# Swapping side chains on a nanobody against a Pam3 gp18 domain protein

The target, a cyanophage baseplate Pam3 plug gp18 domain-containing protein from Gammaproteobacteria: MYKIKLKSMPYQEFHFTIRDCKLRVTLRYNSIGTQWFMDVYDVKKQKVIVQGAALVVGTPILWRSPTEYYFYLTDEEQLGLDPIFMDDLDSRCVLHVGLKSEVLDEAI

The starting nanobody: QVQLQESGGGLVQAGGSLRLSCVASGRISNDYIMVWFRQAPGKERKFVAAILGRVPLYAESVKGRFTISRDNAKNTVHLQMNSLKPEDTAVYYCHSFDVPTEDKYWGKGTQVTVSS

Structure prediction before any mutation:
């Protein structure tokens, strides 16, 4: 599982590779709704995977998508609180990227 | 250190119901994924159901008959098994994947036997 270091900035974009997928991920803060949103673009396939996925704690993002990967946002203070402030992504909340097979196909 | 304990297995006639429970104890975060697997004698362990936050997932063979649910206050996951068939006979294992640490835990299993 890959841990993504984020910043306290209302718009941020980064690239990474998982399996054979090169992804461009964009995070956007909506100060009116106090919510963070995520866009995911597959660079190699030139395909939008999702636009405007809400960042919520404790529920895998893109799990129902036909991708091999998923995103998971943790609350390092164990409060179960979604990120509502701009700086929540720089400290309390951590974004992870993992493979669905590691959860579903894992033998002991 | 996390310990998982399954309960609720037993012998039931085809068409009957059982409710399995998996209680997690010890040092567990709020960010874990719970999965039910089953293993019939002489066969590979197979995925049955998972709960990811509030999102349930099911193997095709159990979809519509089994329901997974989570009670986070009690660190417990349930598997309601309805319309049971002899092919559901297996040892059912609870498995947890702790997202922050990537730690994995297994329960000891509970036997489910469905007679025709």
């Amino acid at each position: 599982m890959y841990k993504i270091k984020l910043k306290s900035m209302p718009y941020q974009e980064f690239h990474f590779t998982i399996r054979d997928c090169k992804l461009r991920v964009t995070l956007r803060y909506n100060s009116i709704g106090t919510q963070w949103f995520m866009d995911v673009y597959d660079v190699k396939k030139q395909k939008v995977i999702v636009q405007g996925a809400a960042l919520v704690v404790g529920t895998p993002i893109l799990w129902r998508s036909p991708t091999e990967y998923y995103f998971y946002l943790t609350d390092e203070e164990q409060l179960g609180l979604d990120p509502i402030f701009m700086d929540d992504l720089d400290s309390r909340c951590v974004l992870h990227v993992g493979l669905k097979s590691e959860v579903l196909d894992e033998a002991i | 250190q996390v310990q998982l304990q399954e309960s609720g297995g037993g012998l039931v006639q085809a068409g009957g119901s059982l409710r399995l429970s998996c209680v997690a104890s010890g040092r567990i975060s709020n960010d874990y994924i719970m999965v039910w697997f089953r293993q019939a004698p002489g066969k590979e362990r197979k995925f049955v159901a998972a709960i990811l936050g509030r999102v349930p997932l099911y193997a095709e063979s159990v979809k519509g008959r089994f329901t997974i649910s989570r009670d986070n206050a009690k660190n417990t996951v349930h598997l309601q098994m309805n319309s049971l068939k002899p092919e559901d006979t297996a040892v059912y294992y609870c498995h947890s994947f702790d997202v922050p640490t990537e730690d994995k835990y297994w329960g000891k299993g509970t036997q489910v036997t469905v007679s025709s």

Residues are numbered sequentially along each chain, with no antibody scheme. The site on the target includes strand residues such as Tyr72, Thr74 and His96, loop residues such as Met1, Pro60, Trp63 and Gln78, and a helix leading into the C-terminal tail. The nanobody meets it with its binding loops, CDR1, CDR2 and CDR3, and part of its framework.

Every structure and outcome here comes from a computer prediction, with no laboratory measurement behind it. Each design is compared with the parent sequence, the best one found up to that point.

## p.Glu102Leu

Problem: The binder's Glu102, in CDR3, rests against target Met1 and hydrogen-bonds to its backbone. What does nonpolar leucine do here?

Solution: Predicted binding is essentially unchanged, and the parent sequence stays. Leucine gives up the hydrogen bond but still touches Met1, which suggests the bond is dispensable.

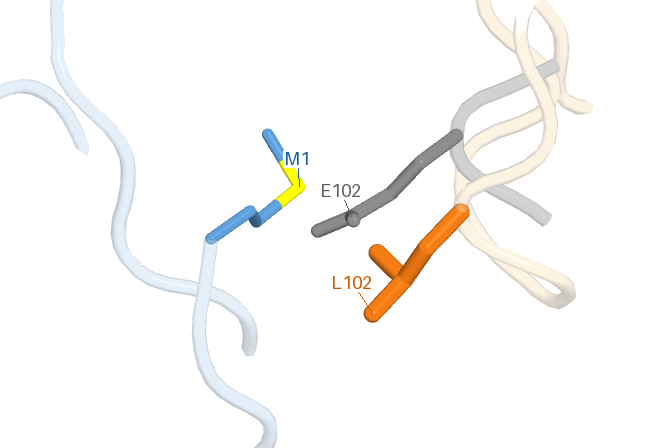
The p.Glu102Leu swap beside target Met1, with the old side chain gray, the new one orange and the target blue. Dashes in these pictures mark polar contacts in a single prediction; the text goes by what most predictions agree on, which may be fewer bonds.

## p.Asn30Pro

Problem: Asn30 in CDR1 makes a backbone hydrogen bond to target Gln78. How does rigid proline compare?

Solution: The design ranks about level and is not kept. Pro30 leans on Gln78 without the bond, while binder Gly53 gains a backbone hydrogen bond to target Tyr72, possibly offsetting the loss.

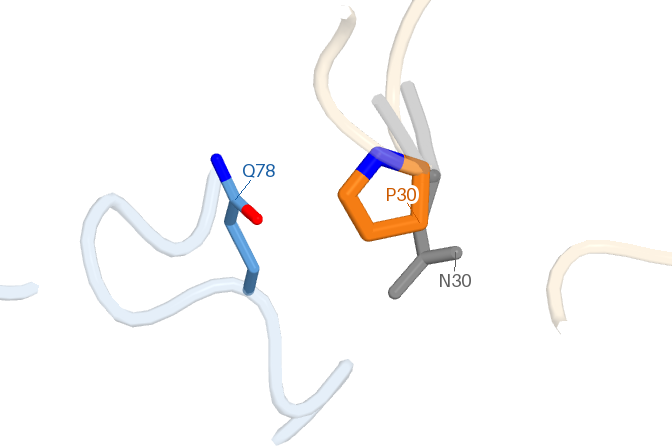
The p.Asn30Pro swap with target Gln78.

## p.Asp98Tyr

Problem: Asp98 in CDR3 has no consistent contact with the target. Does tyrosine make a difference?

Solution: The swap is predicted to strengthen binding and enters the parent sequence. Tyr98 hydrogen-bonds to target Gln78, and CDR1 gains hydrogen bonds to target Tyr72 and Asp75. The longer side chain probably spans a gap that aspartate cannot.

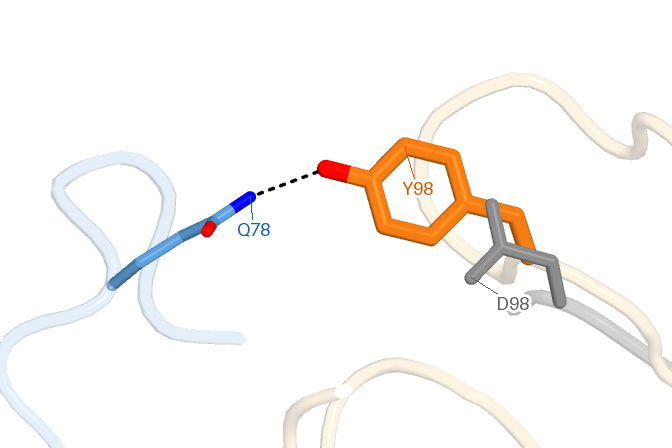
The p.Asp98Tyr swap with target Gln78.

## p.Leu57Arg/p.Val99Ala

Problem: Leu57 in CDR2 touches target Trp63, and Val99 in CDR3 sits among target Met1, Tyr72, Thr74 and His96. What happens with arginine and alanine in their places?

Solution: The pair is computed to be unfavorable and is dropped. Arg57 hydrogen-bonds to the backbones of target Trp63 and Ser65, but brings its positive charge near target Lys100. Ala99 reaches only Met1. Charge repulsion, lost nonpolar contact or both could be responsible.

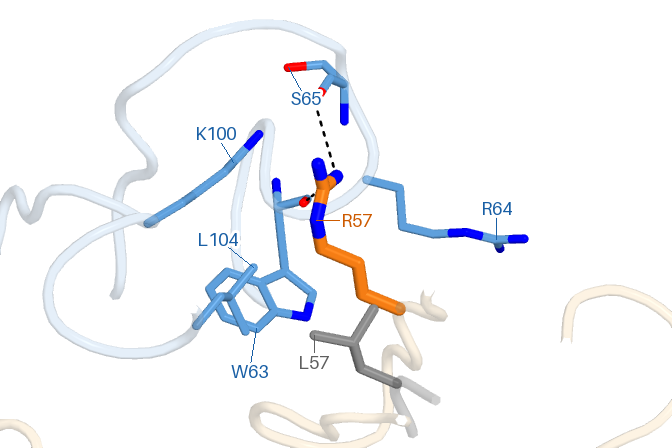
The p.Leu57Arg swap with target Trp63, Arg64, Ser65, Lys100 and Leu104.

## p.Phe97Ser

Problem: Phe97 in CDR3 lies against target Met1. What if small, polar serine replaces the ring?

Solution: The model sees little difference, so phenylalanine remains. Ser97 makes no lasting contact with the target, implying that the ring's contact with Met1 contributes little.

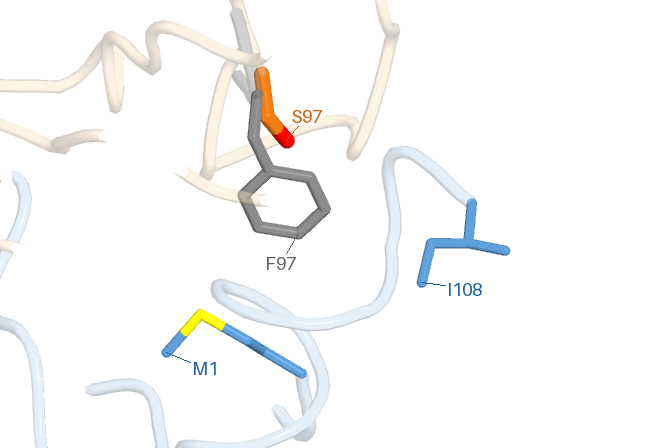
The p.Phe97Ser swap with target Met1 and Ile108.

## p.Asn30Trp/p.Lys104Arg

Problem: Binder Asn30 now makes a backbone hydrogen bond to target Tyr72, while Lys104 in CDR3 touches target Ile108 and bonds to its backbone. How do tryptophan and arginine fare?

Solution: This design ranks higher, and both swaps are carried forward. Trp30 keeps the backbone bond, Arg104 bonds to the backbone of the target's Glu102 in the helix, and binder Ser29 comes against target Gln78. Arginine's broad hydrogen-bonding tip may suit the helix, but neither swap can be credited alone.

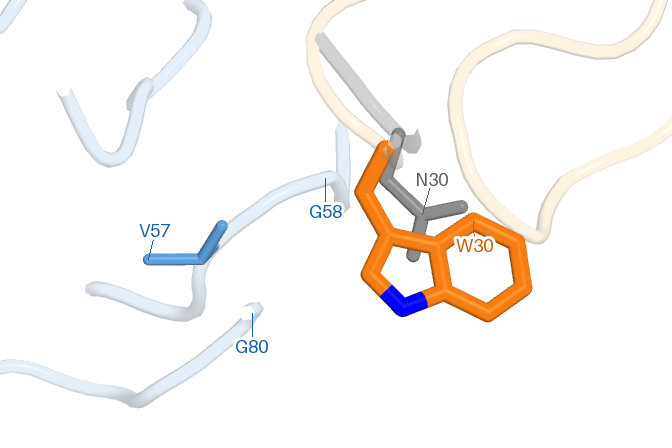
The p.Asn30Trp swap with target Val57, Gly58 and Gly80.

## p.Leu52Tyr

Problem: Leu52 in CDR2 nestles against target Pro60 and Trp63. How does this nonpolar patch take a tyrosine?

Solution: Binding is predicted to weaken sharply, so leucine stays. Tyr52 keeps both neighbors and adds target Tyr72, but binder Asp31 and Gly53 lose their hydrogen bonds to target Asp75 and Tyr72. The ring may push the surrounding loops out of position.

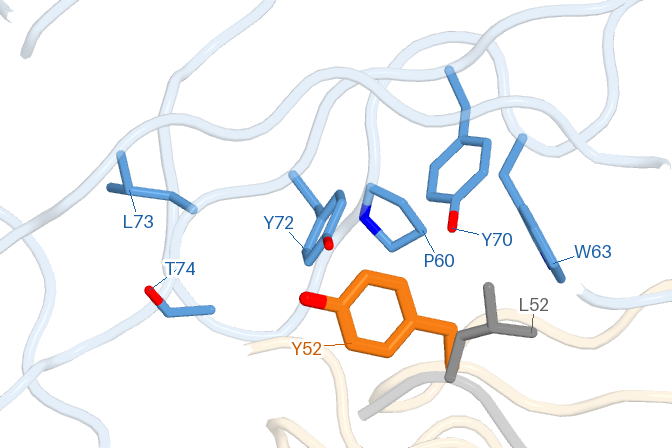
The p.Leu52Tyr swap with target residues including Pro60, Trp63, Tyr70 and Tyr72.

## p.Asp31Thr

Problem: Asp31 in CDR1 touches target Thr74 and bonds to the backbone of target Asp75, near the target's similarly charged Glu76. What does neutral threonine change?

Solution: The swap is computed to be roughly neutral and is not adopted. Thr31 still touches Thr74 but lacks the backbone bond, and binder Tyr98 loses its bond to target Gln78. Relief from repulsion may balance those losses.

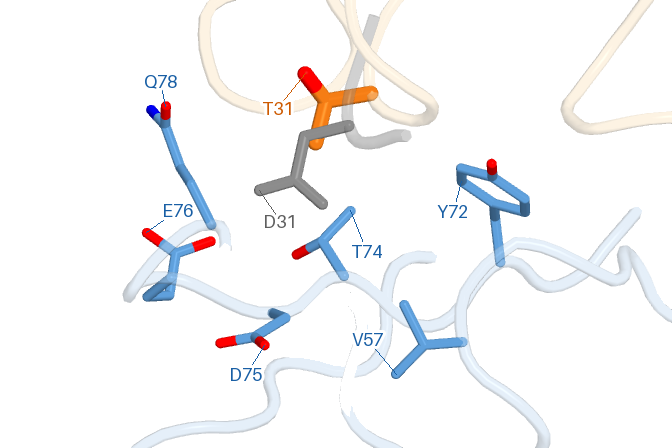
The p.Asp31Thr swap with target residues including Thr74, Asp75, Glu76 and Gln78.

## p.Leu52Trp

Problem: Binder Leu52 still sits against target Pro60 and Trp63. What about tryptophan there?

Solution: By the model, this design is far less likely to bind, and it is discarded. Trp52 also reaches target Tyr70 and Tyr72, while binder Asp31 shifts from target Thr74 and Asp75 to Tyr72. As with tyrosine, excess bulk is the likely trouble: a side chain can touch more of the target yet fit it less well.

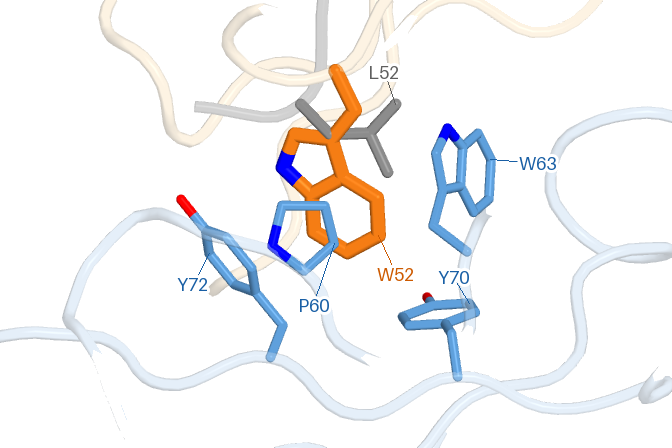
The p.Leu52Trp swap with target Pro60, Trp63, Tyr70 and Tyr72.

## p.Gly53Tyr

Problem: Gly53 in CDR2 hydrogen-bonds through its backbone to target Tyr72. What follows from giving it a tyrosine side chain?

Solution: The design ranks far lower, and glycine is retained. Tyr53 touches target Gly58, and the backbone bond is gone. The loop may depend on glycine's small size or on backbone angles that other residues adopt poorly.

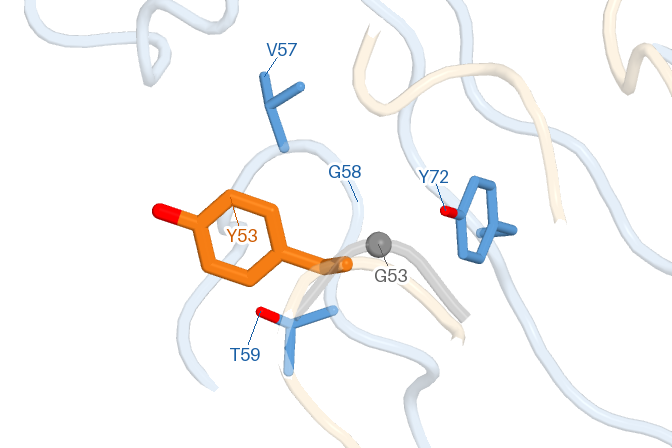
The p.Gly53Tyr swap with target Val57, Gly58, Thr59 and Tyr72.

## p.Ser29Pro/p.Phe97Tyr

Problem: Ser29 in CDR1 touches target Gln78, and binder Phe97 touches target Met1. What do proline and tyrosine do together?

Solution: They are predicted to weaken binding, leaving the parent sequence as it is. Both new residues keep the same partners, so the contacts do not explain the result or single out either swap.

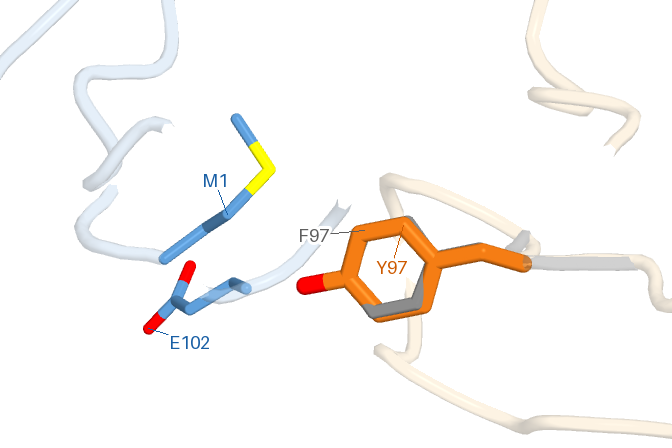
The p.Phe97Tyr swap with target Met1 and Glu102.

## p.Tyr98Asp

Problem: Binder Tyr98 hydrogen-bonds to target Gln78. With Trp30 and Arg104 now in the binder, does returning to aspartate matter?

Solution: The reversal is computed to be unfavorable, so tyrosine stays. Asp98 again finds no stable partner on the target. The model thus prefers tyrosine in both backgrounds, plausibly for its reach or its lack of charge.

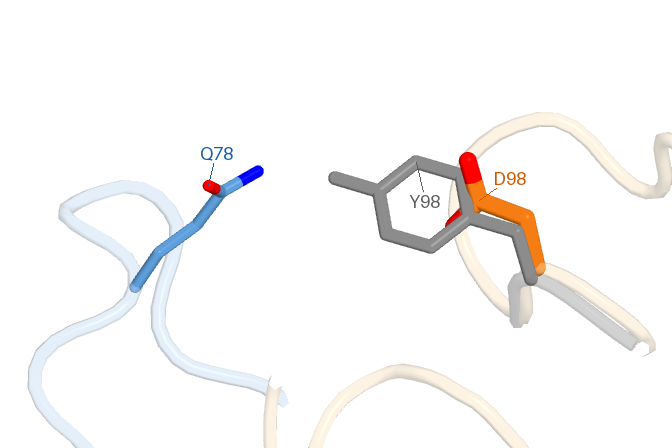
The p.Tyr98Asp swap with target Gln78.

## p.Leu57Met

Problem: Binder Leu57 rests on target Trp63. How does the longer, more flexible methionine compare?

Solution: The ranking hardly moves, and leucine remains. Met57 keeps Trp63 and extends to target Leu104. Either nonpolar side chain seems adequate, with no evident reward for the extra reach.

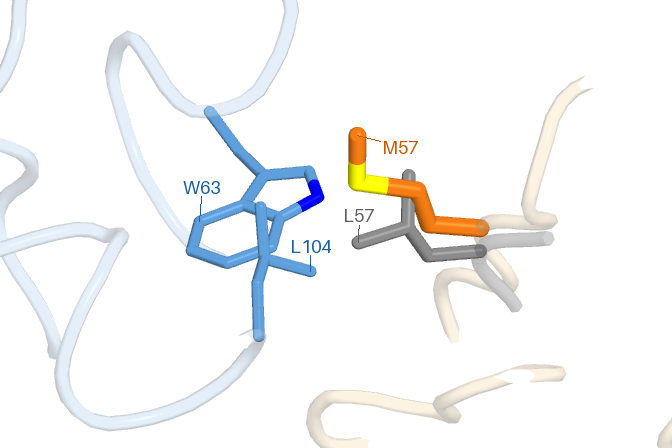
The p.Leu57Met swap with target Trp63 and Leu104.

## p.Asp31Glu/p.Val99Ser

Problem: Binder Asp31 contacts target Thr74 and Asp75, while binder Val99 lies among target Met1, Tyr72, Thr74 and His96. What comes of a longer acid at the first position and serine at the second?

Solution: Predicted binding is much weaker, and the pair is dropped. The model cannot place this nanobody reliably, so there are no new contacts to interpret. Losing valine's nonpolar surface is a plausible cause, though the glutamate may contribute.

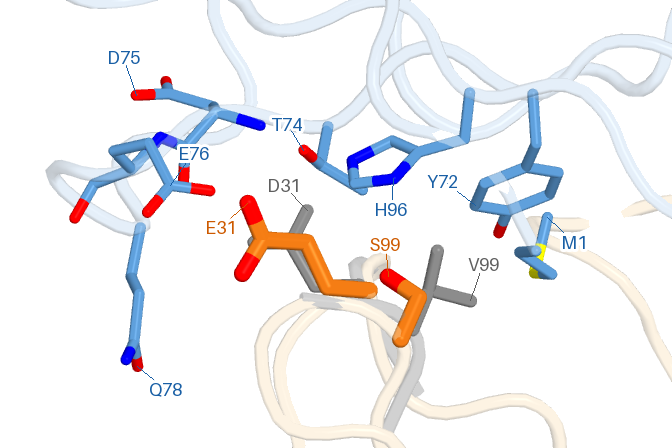
The p.Asp31Glu/p.Val99Ser design laid onto the parent sequence's pose, with target residues including Met1, Tyr72, Thr74, Asp75 and His96.

## p.Val99Ile

Problem: Binder Val99 touches target Met1, Tyr72, Thr74 and His96. What does isoleucine, with its one extra carbon, do here?

Solution: The model finds this design more likely to bind, and it becomes the parent sequence. Ile99 leaves Thr74 but keeps Met1, Tyr72 and His96, perhaps filling the space between them more fully. Binder Asp31 trades its hydrogen bond to target Asp75 for one to Tyr72, and binder Ile33 meets target Trp63. Binder Gly53 loses its bond to Tyr72, so that loss alone probably does not explain p.Gly53Tyr.

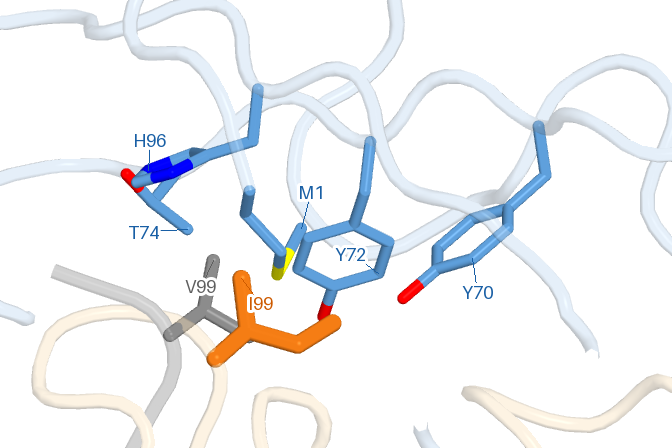
The p.Val99Ile swap with target Met1, Tyr70, Tyr72, Thr74 and His96.

## p.Ile99Thr

Problem: Binder Ile99 sits against target Met1, Tyr72 and His96. How does threonine, also branched but smaller and polar, behave?

Solution: It is computed to be strongly unfavorable, and isoleucine stays. Thr99 touches only Met1, as alanine did. Because threonine is close to valine in shape, this spot appears to need nonpolar character as well as size.

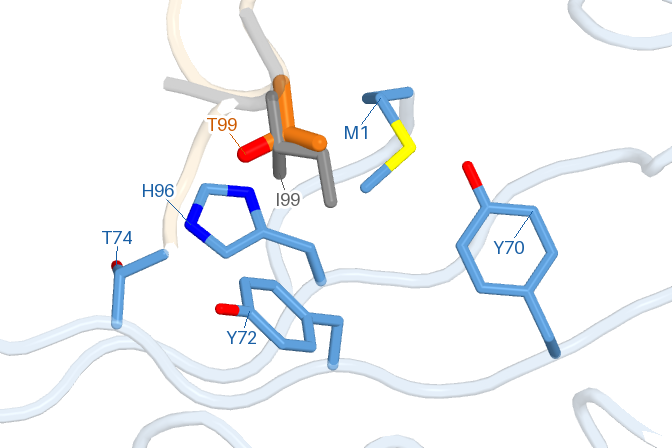
The p.Ile99Thr swap with target Met1, Tyr70, Tyr72, Thr74 and His96.

## p.Val55Glu/p.Arg104His

Problem: Val55 in CDR2 touches target Pro60, Trp63 and Arg64, with a backbone hydrogen bond to Trp63. Binder Arg104 bonds to the backbone of target Glu102 and forms a salt bridge with target Glu106. What do glutamate and histidine change?

Solution: Predicted binding stays about the same, and neither swap is kept. Glu55 retains Pro60, Arg64 and the backbone bond, while His104 only grazes target Glu102. The salt bridge may be dispensable, or the swaps may offset each other.

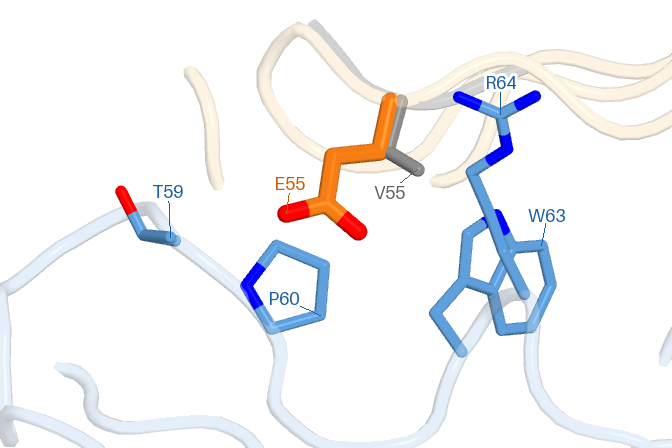
The p.Val55Glu swap with target Thr59, Pro60, Trp63 and Arg64.

## The resulting design

The best design is p.Asn30Trp/p.Asp98Tyr/p.Val99Ile/p.Lys104Arg. It ranks far higher than the starting nanobody, and its interface is predicted with confidence.

Its sequence: QVQLQESGGGLVQAGGSLRLSCVASGRISWDYIMVWFRQAPGKERKFVAAILGRVPLYAESVKGRFTISRDNAKNTVHLQMNSLKPEDTAVYYCHSFYIPTEDRYWGKGTQVTVSS

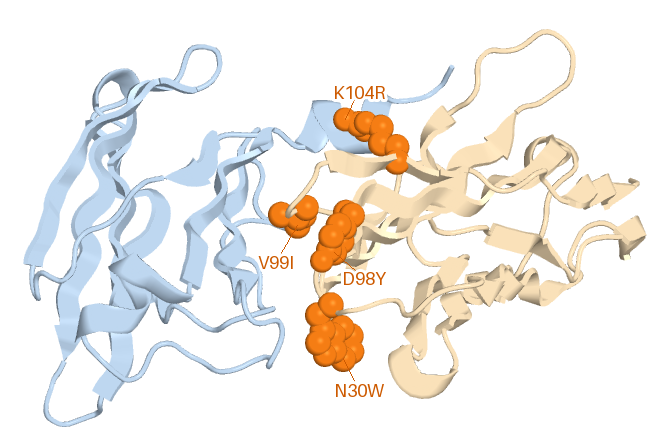
The whole final complex, with the target pale blue, the binder pale orange and the side chains that differ from the start as orange spheres.

## What this target wants from a binder

The predictions favor closely fitted nonpolar side chains around target Tyr72. Binder position 99 does best with isoleucine, set against target Met1, Tyr72 and His96. In CDR2, the model prefers Leu52 against target Pro60, Trp63, Tyr70 and Tyr72, with glycine next door at 53. Binder Ile33 and the framework's Phe37, Arg45, Phe47 and Trp106 cover the target's helix and tail, though no swap tests them.

Tyrosine is favored over aspartate at binder position 98, although its bond to target Gln78 does not persist in the final model. Binder Trp30 and Arg104 are favored as a pair. The binder tolerates Thr31, Met57, Ser97 or Leu102 without predicted gain.

The predictions argue against large aromatic rings at binder positions 52 and 53, and against small or polar side chains at 99. At these positions they favor matching the apparent space and its chemistry over simply adding contacts.